# Substitutions in a nanobody against an actinomycete dehydratase

The starting design was a 119-residue nanobody (VHH) directed at a 3-hydroxyacyl-[acyl-carrier-protein] dehydratase from Actinomycetes.

Target sequence: MSAVPAAIRAEVSVRPDDPVFAGHYPGFPILPGLFLLEYVHTTTGIEALPTAVDRVKFVRPVYPGDQVVLDIGFSRDGDEVRCDATASVDADVVAEFRLRYPEGAK

Starting design: QVQLVESGGGLVQAGGSLRLSCAASGSISSLNVMGWYRQAPGKQRELVAAIGILGLAIYADSVKGRFTISRDNAKNTVYLQMNSLKPGDTAVYYCNLITYLDGWFLDYWGQGTQVTVSS

Every structure and every gain, loss or tie described here was computed rather than measured. Numbering is sequential along each chain and follows no antibody scheme.

The binder's CDR1 and CDR2 lay against a target helix carrying Leu34, Phe35, Leu37 and Glu38, with the backbone of binder Ile53 and Leu54 hydrogen-bonded to that glutamate. CDR3 reached from target Phe35 across to Arg15, Asp18 and Val20, while framework residues Tyr37 and Trp109 met target His24.

## Trial 1: Val33 to Ile, Gly103 to Glu, Phe105 to Leu

With these substitutions applied, predicted binding was reduced. Binder Val33 had rested on target Leu34 and Phe35, Gly103 had made a backbone hydrogen bond to target Arg15, and Phe105 had touched target Val14, Asp18, Val20 and Phe35. The variant could not be placed reliably, and no single substitution could be blamed. The starting design remained the current lead.

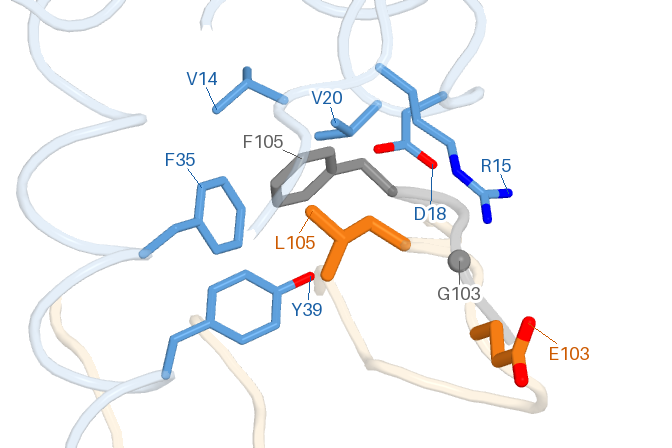
Phe105 to Leu and Gly103 to Glu near target Arg15, Asp18 and Phe35, with old side chains gray, new ones orange and target residues blue. Each close-up shows one of several predicted models, with close polar atoms joined by dashes; the text goes by what most predictions agree on, which may be fewer bonds.

## Trial 2: Ile98 to Glu

Engineered into the current lead, Ile98 to Glu loosened modelled binding and was dropped. The CDR3 isoleucine had packed against target His24. No dependable pose emerged for glutamate, though burying a charge in place of a hydrocarbon was plausibly costly.

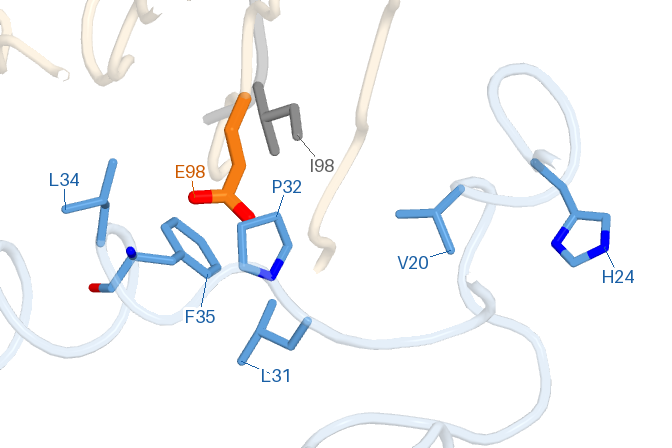
Ile98 to Glu beside target His24, Pro32 and Phe35.

## Trial 3: Leu31 to Phe, Leu54 to Ser, Asp107 to Thr

Following these substitutions, the complex was predicted to be far less stable, and none was kept. Binder Leu31 had covered target Phe35, Glu38 and Tyr39; Leu54 had sat among target Leu37, Glu38, His41 and Pro50; and Asp107 had touched target Val20. Serine would probably underfill the Leu54 site, but the pose was uncertain and the effects could not be separated.

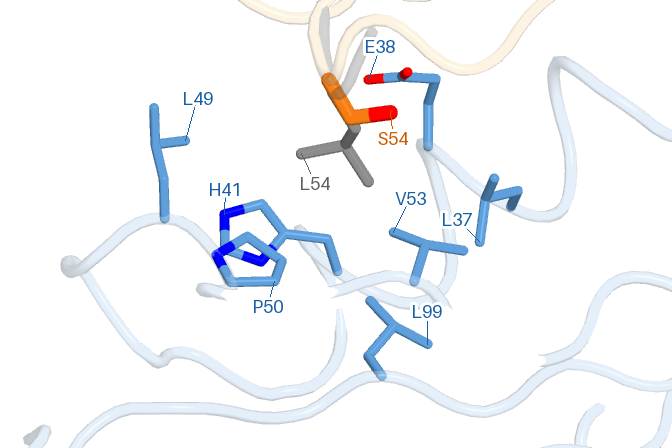
Leu54 to Ser, laid onto the earlier design's pose, near target Leu37, His41 and Pro50.

## Trial 4: Leu54 to Phe

With Leu54 to Phe applied in CDR2, computed binding was greatly reduced, so leucine stayed. No reliable placement was found. The rigid ring may not have fitted between target Leu37, His41 and Pro50 while preserving the backbone hydrogen bond to target Glu38.

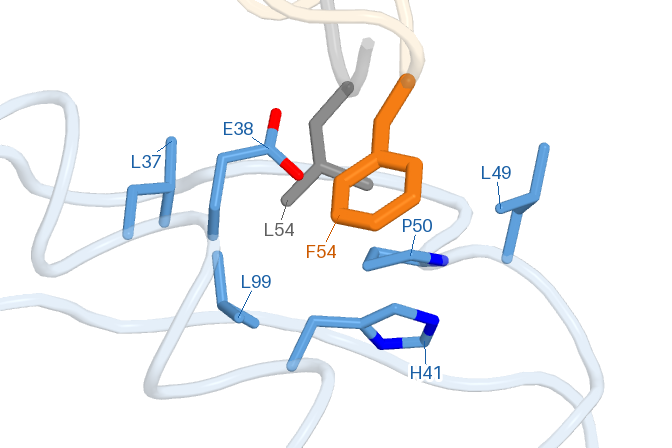
Leu54 to Phe among target Leu37, Glu38, His41 and Pro50.

## Trial 5: Val33 to Ile

Introduced on its own, Val33 to Ile tightened predicted binding, and this variant became the current lead. The CDR1 side chain kept its contacts with target Leu34 and Phe35 and now reached target Leu31, suggesting that the extra carbon filled spare hydrophobic space. Elsewhere, binder Ile58 gained target Phe28 and Ile30, Phe105 gained target Phe21, and Trp104 lost target Pro19.

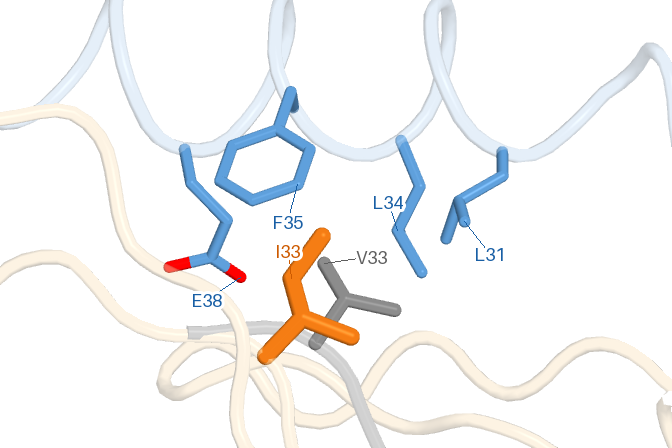
Val33 to Ile against target Leu31, Leu34 and Phe35.

## Trial 6: Ile33 to Tyr

Following Ile33 to Tyr, the modelled complex was less stable, and isoleucine was retained. Tyrosine touched target Glu38 but gave up target Leu31, while binder Ile58 lost target Ile30 and Leu34. The ring was probably too bulky for a space that suited a branched aliphatic group.

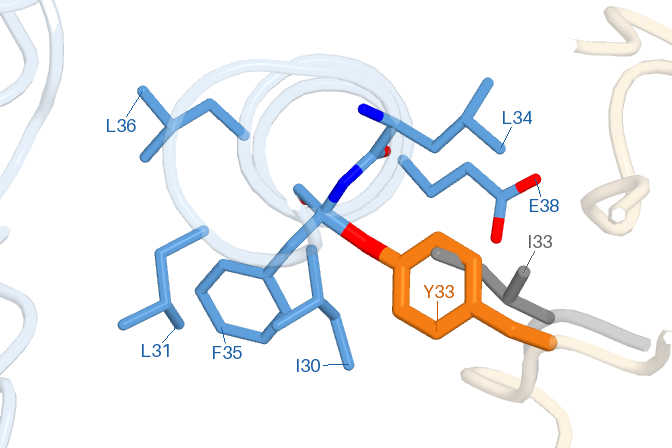
Ile33 to Tyr near target Leu31, Leu34, Phe35 and Glu38.

## Trial 7: Ala50 to Val, Phe105 to Leu, Asp107 to Asn

With these substitutions applied, expected binding fell sharply, and they were discarded. Binder position 50 in CDR2 only grazed the target before and after. Leu105 kept target Phe35 but traded Asp18, Val20 and Phe21 for Val12, Val14 and a backbone hydrogen bond with Ser13. Asn107 touched target Phe21, losing the aspartate's contact with Val20 and hydrogen bond to His24. This CDR3 rearrangement may have caused the loss, although no substitution was isolated.

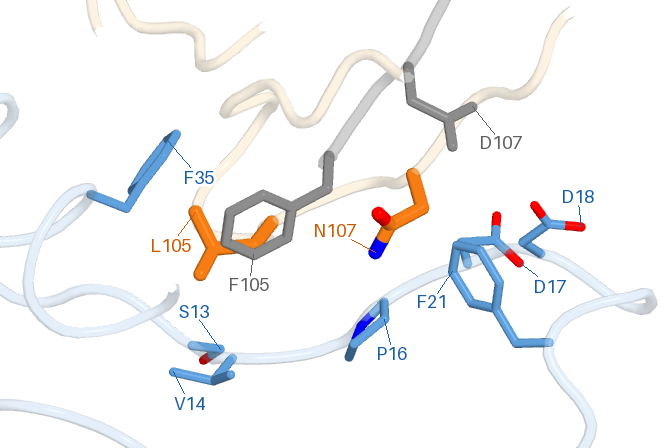
Phe105 to Leu and Asp107 to Asn near target Ser13, Val14, Phe21 and Phe35.

## Trial 8: Leu54 to Phe

Engineered into the current lead, which now carried Ile33, Leu54 to Phe greatly loosened predicted binding and was rejected again. The pose was once more unreliable. The repeat suggested that the site beside target Leu37 and Pro50 needed a particular shape as well as hydrophobicity.

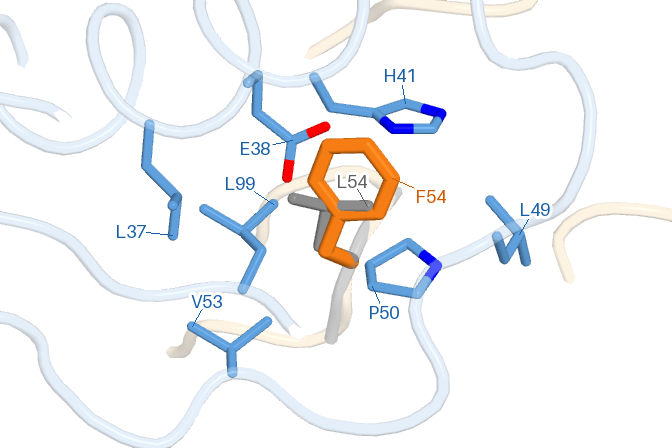
Leu54 to Phe, laid onto the earlier design's pose, near target Leu37, His41 and Pro50.

## Trial 9: Leu56 to Val

Following Leu56 to Val in CDR2, the computed complex was more stable, and the variant became the current lead. Valine still met target Leu34 and Leu37 but exchanged target Val56 for Val53. Binder Leu47 and Ile58 lost target Phe28, and Phe105 lost target Phe21. The shorter side chain may have seated more comfortably, but the contacts alone did not explain the gain.

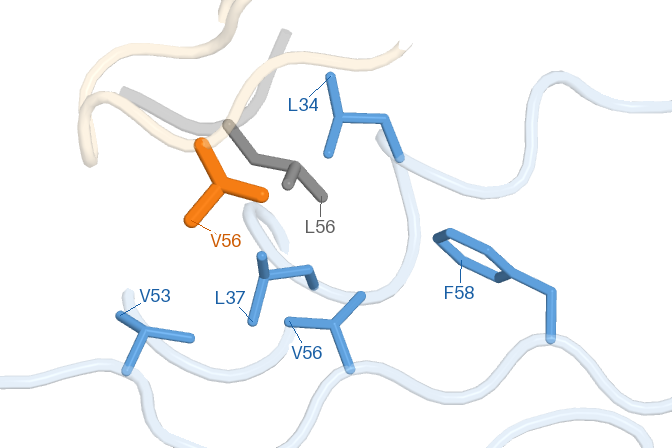
Leu56 to Val against target Leu34, Leu37, Val53 and Val56.

## Trial 10: Tyr100 to Arg

With Tyr100 to Arg applied in CDR3, predicted binding was roughly maintained, and the current lead was unchanged. Tyrosine had lain against target Val12, Phe35 and Tyr39. Arginine kept Phe35 and hydrogen-bonded to the backbone of target Ser13, perhaps offsetting the lost packing.

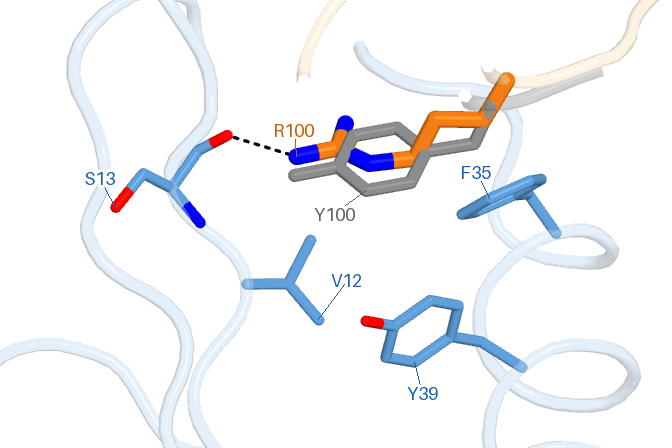
Tyr100 to Arg near target Val12, Ser13, Phe35 and Tyr39.

## Trial 11: Phe105 to Asn

Built into the current lead, Phe105 to Asn weakened modelled binding and was dropped. Asparagine hydrogen-bonded to target Asp18 and touched Val20, but lacked the ring's contacts with target Leu31 and Phe35. A small polar group apparently could not cover this hydrophobic patch.

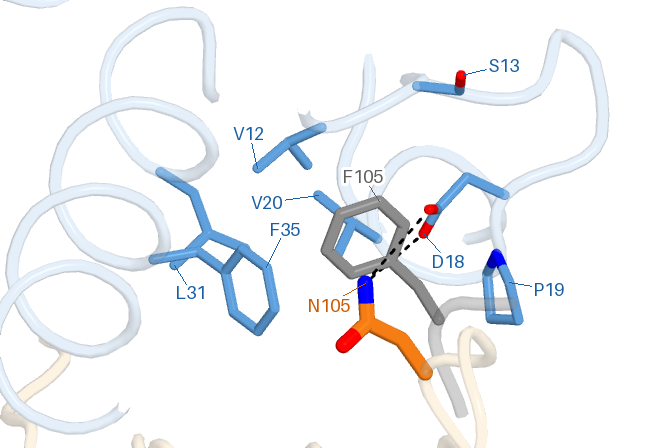
Phe105 to Asn near target Asp18, Val20, Leu31 and Phe35.

## Trial 12: Gly103 to Asp

Following Gly103 to Asp, the predicted complex was much less stable, so glycine stayed. This CDR3 residue had only brushed target Ser13 and Arg15, and the variant had no trustworthy pose. Such light contacts did not account for the loss; the loop may have needed glycine's backbone freedom in this design.

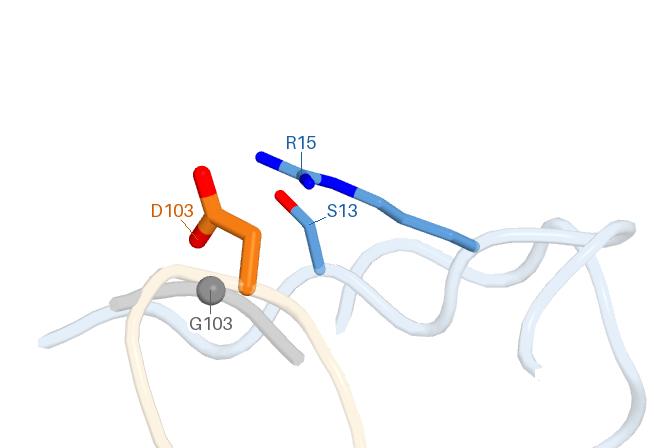
Gly103 to Asp, laid onto the earlier design's pose, near target Ser13 and Arg15.

## Trial 13: Phe105 to Tyr

With Phe105 to Tyr applied, computed binding was reduced, and phenylalanine was kept. Tyrosine reproduced the contacts with target Asp18, Val20, Leu31 and Phe35, although binder Tyr100 lost target Val12. Placing a hydroxyl in largely nonpolar surroundings may have carried a desolvation cost.

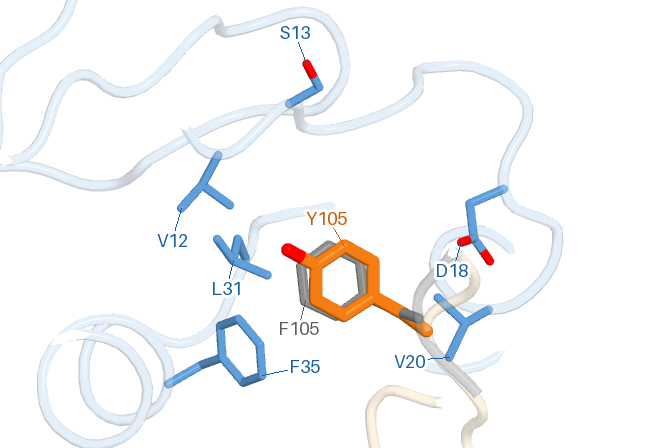
Phe105 to Tyr against target Asp18, Val20, Leu31 and Phe35.

## Trial 14: Ile98 to Leu, Tyr100 to Arg, Trp104 to Gln

Engineered together into CDR3, these substitutions tightened predicted binding, and the variant became the current lead. Leu98 touched target His24 and Pro32 as isoleucine had, and Arg100 retained target Val12 and Phe35 but not Tyr39. Gln104 made no lasting contact, whereas tryptophan had covered target Arg15, Asp17, Asp18 and Pro19. Binder Phe105 also lost its backbone hydrogen bond to target Asp18. These losses did not explain the improvement, which could be credited only to the combination.

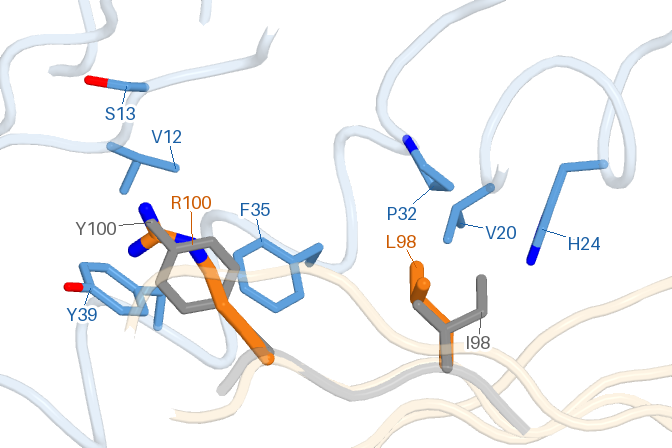
Tyr100 to Arg and Ile98 to Leu near target Val12, His24, Pro32 and Phe35.

## Trial 15: Asn32 to His

Following Asn32 to His in CDR1, the modelled complex was far less stable, and the substitution was rejected. Asparagine had only skimmed target Glu38, and histidine made no consistent contact. However, binder Leu54 lost target Val53, and Asp107 lost both target Val20 and its hydrogen bond to His24. Asn32 may therefore have helped indirectly, by supporting the loops.

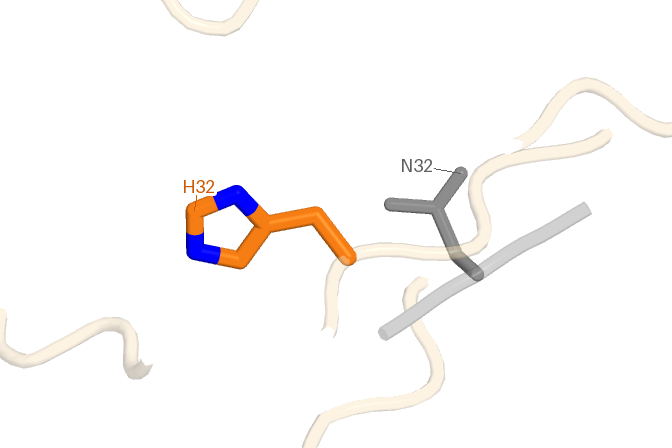
Asn32 to His, with no target residue close enough to be drawn.

## Trial 16: Val56 to Gly

With Val56 to Gly applied to the binder, expected binding dropped steeply, so valine stayed. Glycine scarcely reached target Leu34 and Leu37, and both it and binder Leu54 lost target Val53. Although shortening leucine had helped, removing the side chain probably left this hydrophobic surface uncovered.

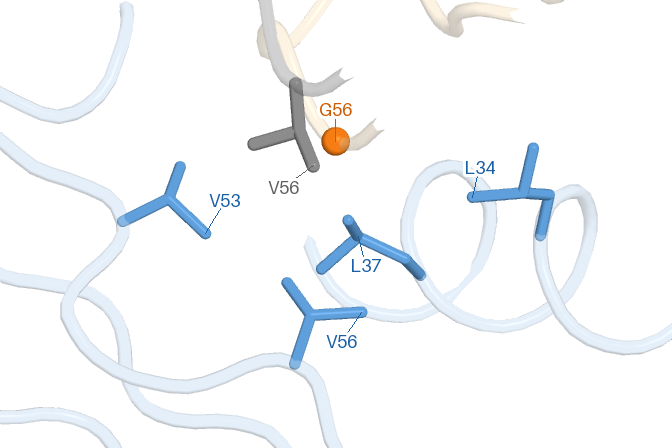
Val56 to Gly near target Leu34, Leu37 and Val53.

## Trial 17: Gly103 to Asp

Engineered into the current lead, Gly103 to Asp roughly preserved predicted binding and was not adopted. Neither residue held a steady contact with the target. The contrast with trial 12 suggested that the intervening CDR3 substitutions had made this position more tolerant.

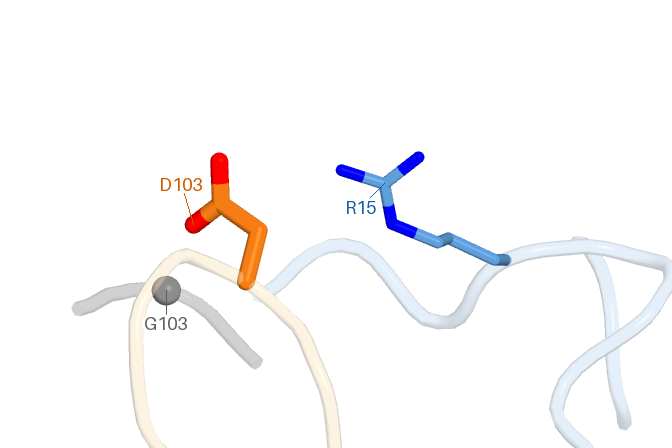
Gly103 to Asp with target Arg15.

## Final design

The best design came from trial 14 and was predicted to bind far better than the start, with a confidently modelled interface. It carried Val33 to Ile, Leu56 to Val, Ile98 to Leu, Tyr100 to Arg and Trp104 to Gln.

Final sequence: QVQLVESGGGLVQAGGSLRLSCAASGSISSLNIMGWYRQAPGKQRELVAAIGILGVAIYADSVKGRFTISRDNAKNTVYLQMNSLKPGDTAVYYCNLLTRLDGQFLDYWGQGTQVTVSS

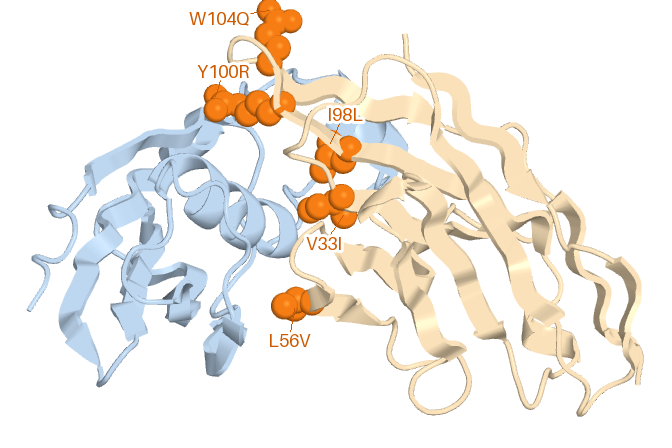
The final complex, with the target pale blue, the binder pale orange and side chains that differ from the start as orange spheres.

## What this target wants from a binder

The predictions favored closely sized aliphatic side chains against the target helix. Binder position 33 preferred Ile to Val or Tyr beside target Leu34 and Phe35, and position 56 preferred Val to Leu or Gly beside target Leu34 and Leu37. Binder Leu54 fitted near target His41 and Pro50, with the CDR2 backbone hydrogen-bonded to target Glu38.

In CDR3, they favored Phe105 over Asn or Tyr on the patch formed by target Val20, Leu31 and Phe35. Binder Tyr37, Leu98, Asp107 and Trp109 surrounded target His24, with Tyr37 and Asp107 supplying hydrogen bonds. Binder position 100 accepted Tyr or Arg, and Trp104 was dispensable in the final combination.

The predictions argued against a ring at binder position 33 or 54, glycine at 56, glutamate at 98 and added polarity at 105. Residues with little contact also called for care: histidine at 32 was very costly, and aspartate at 103 was tolerated only after the surrounding loop had changed.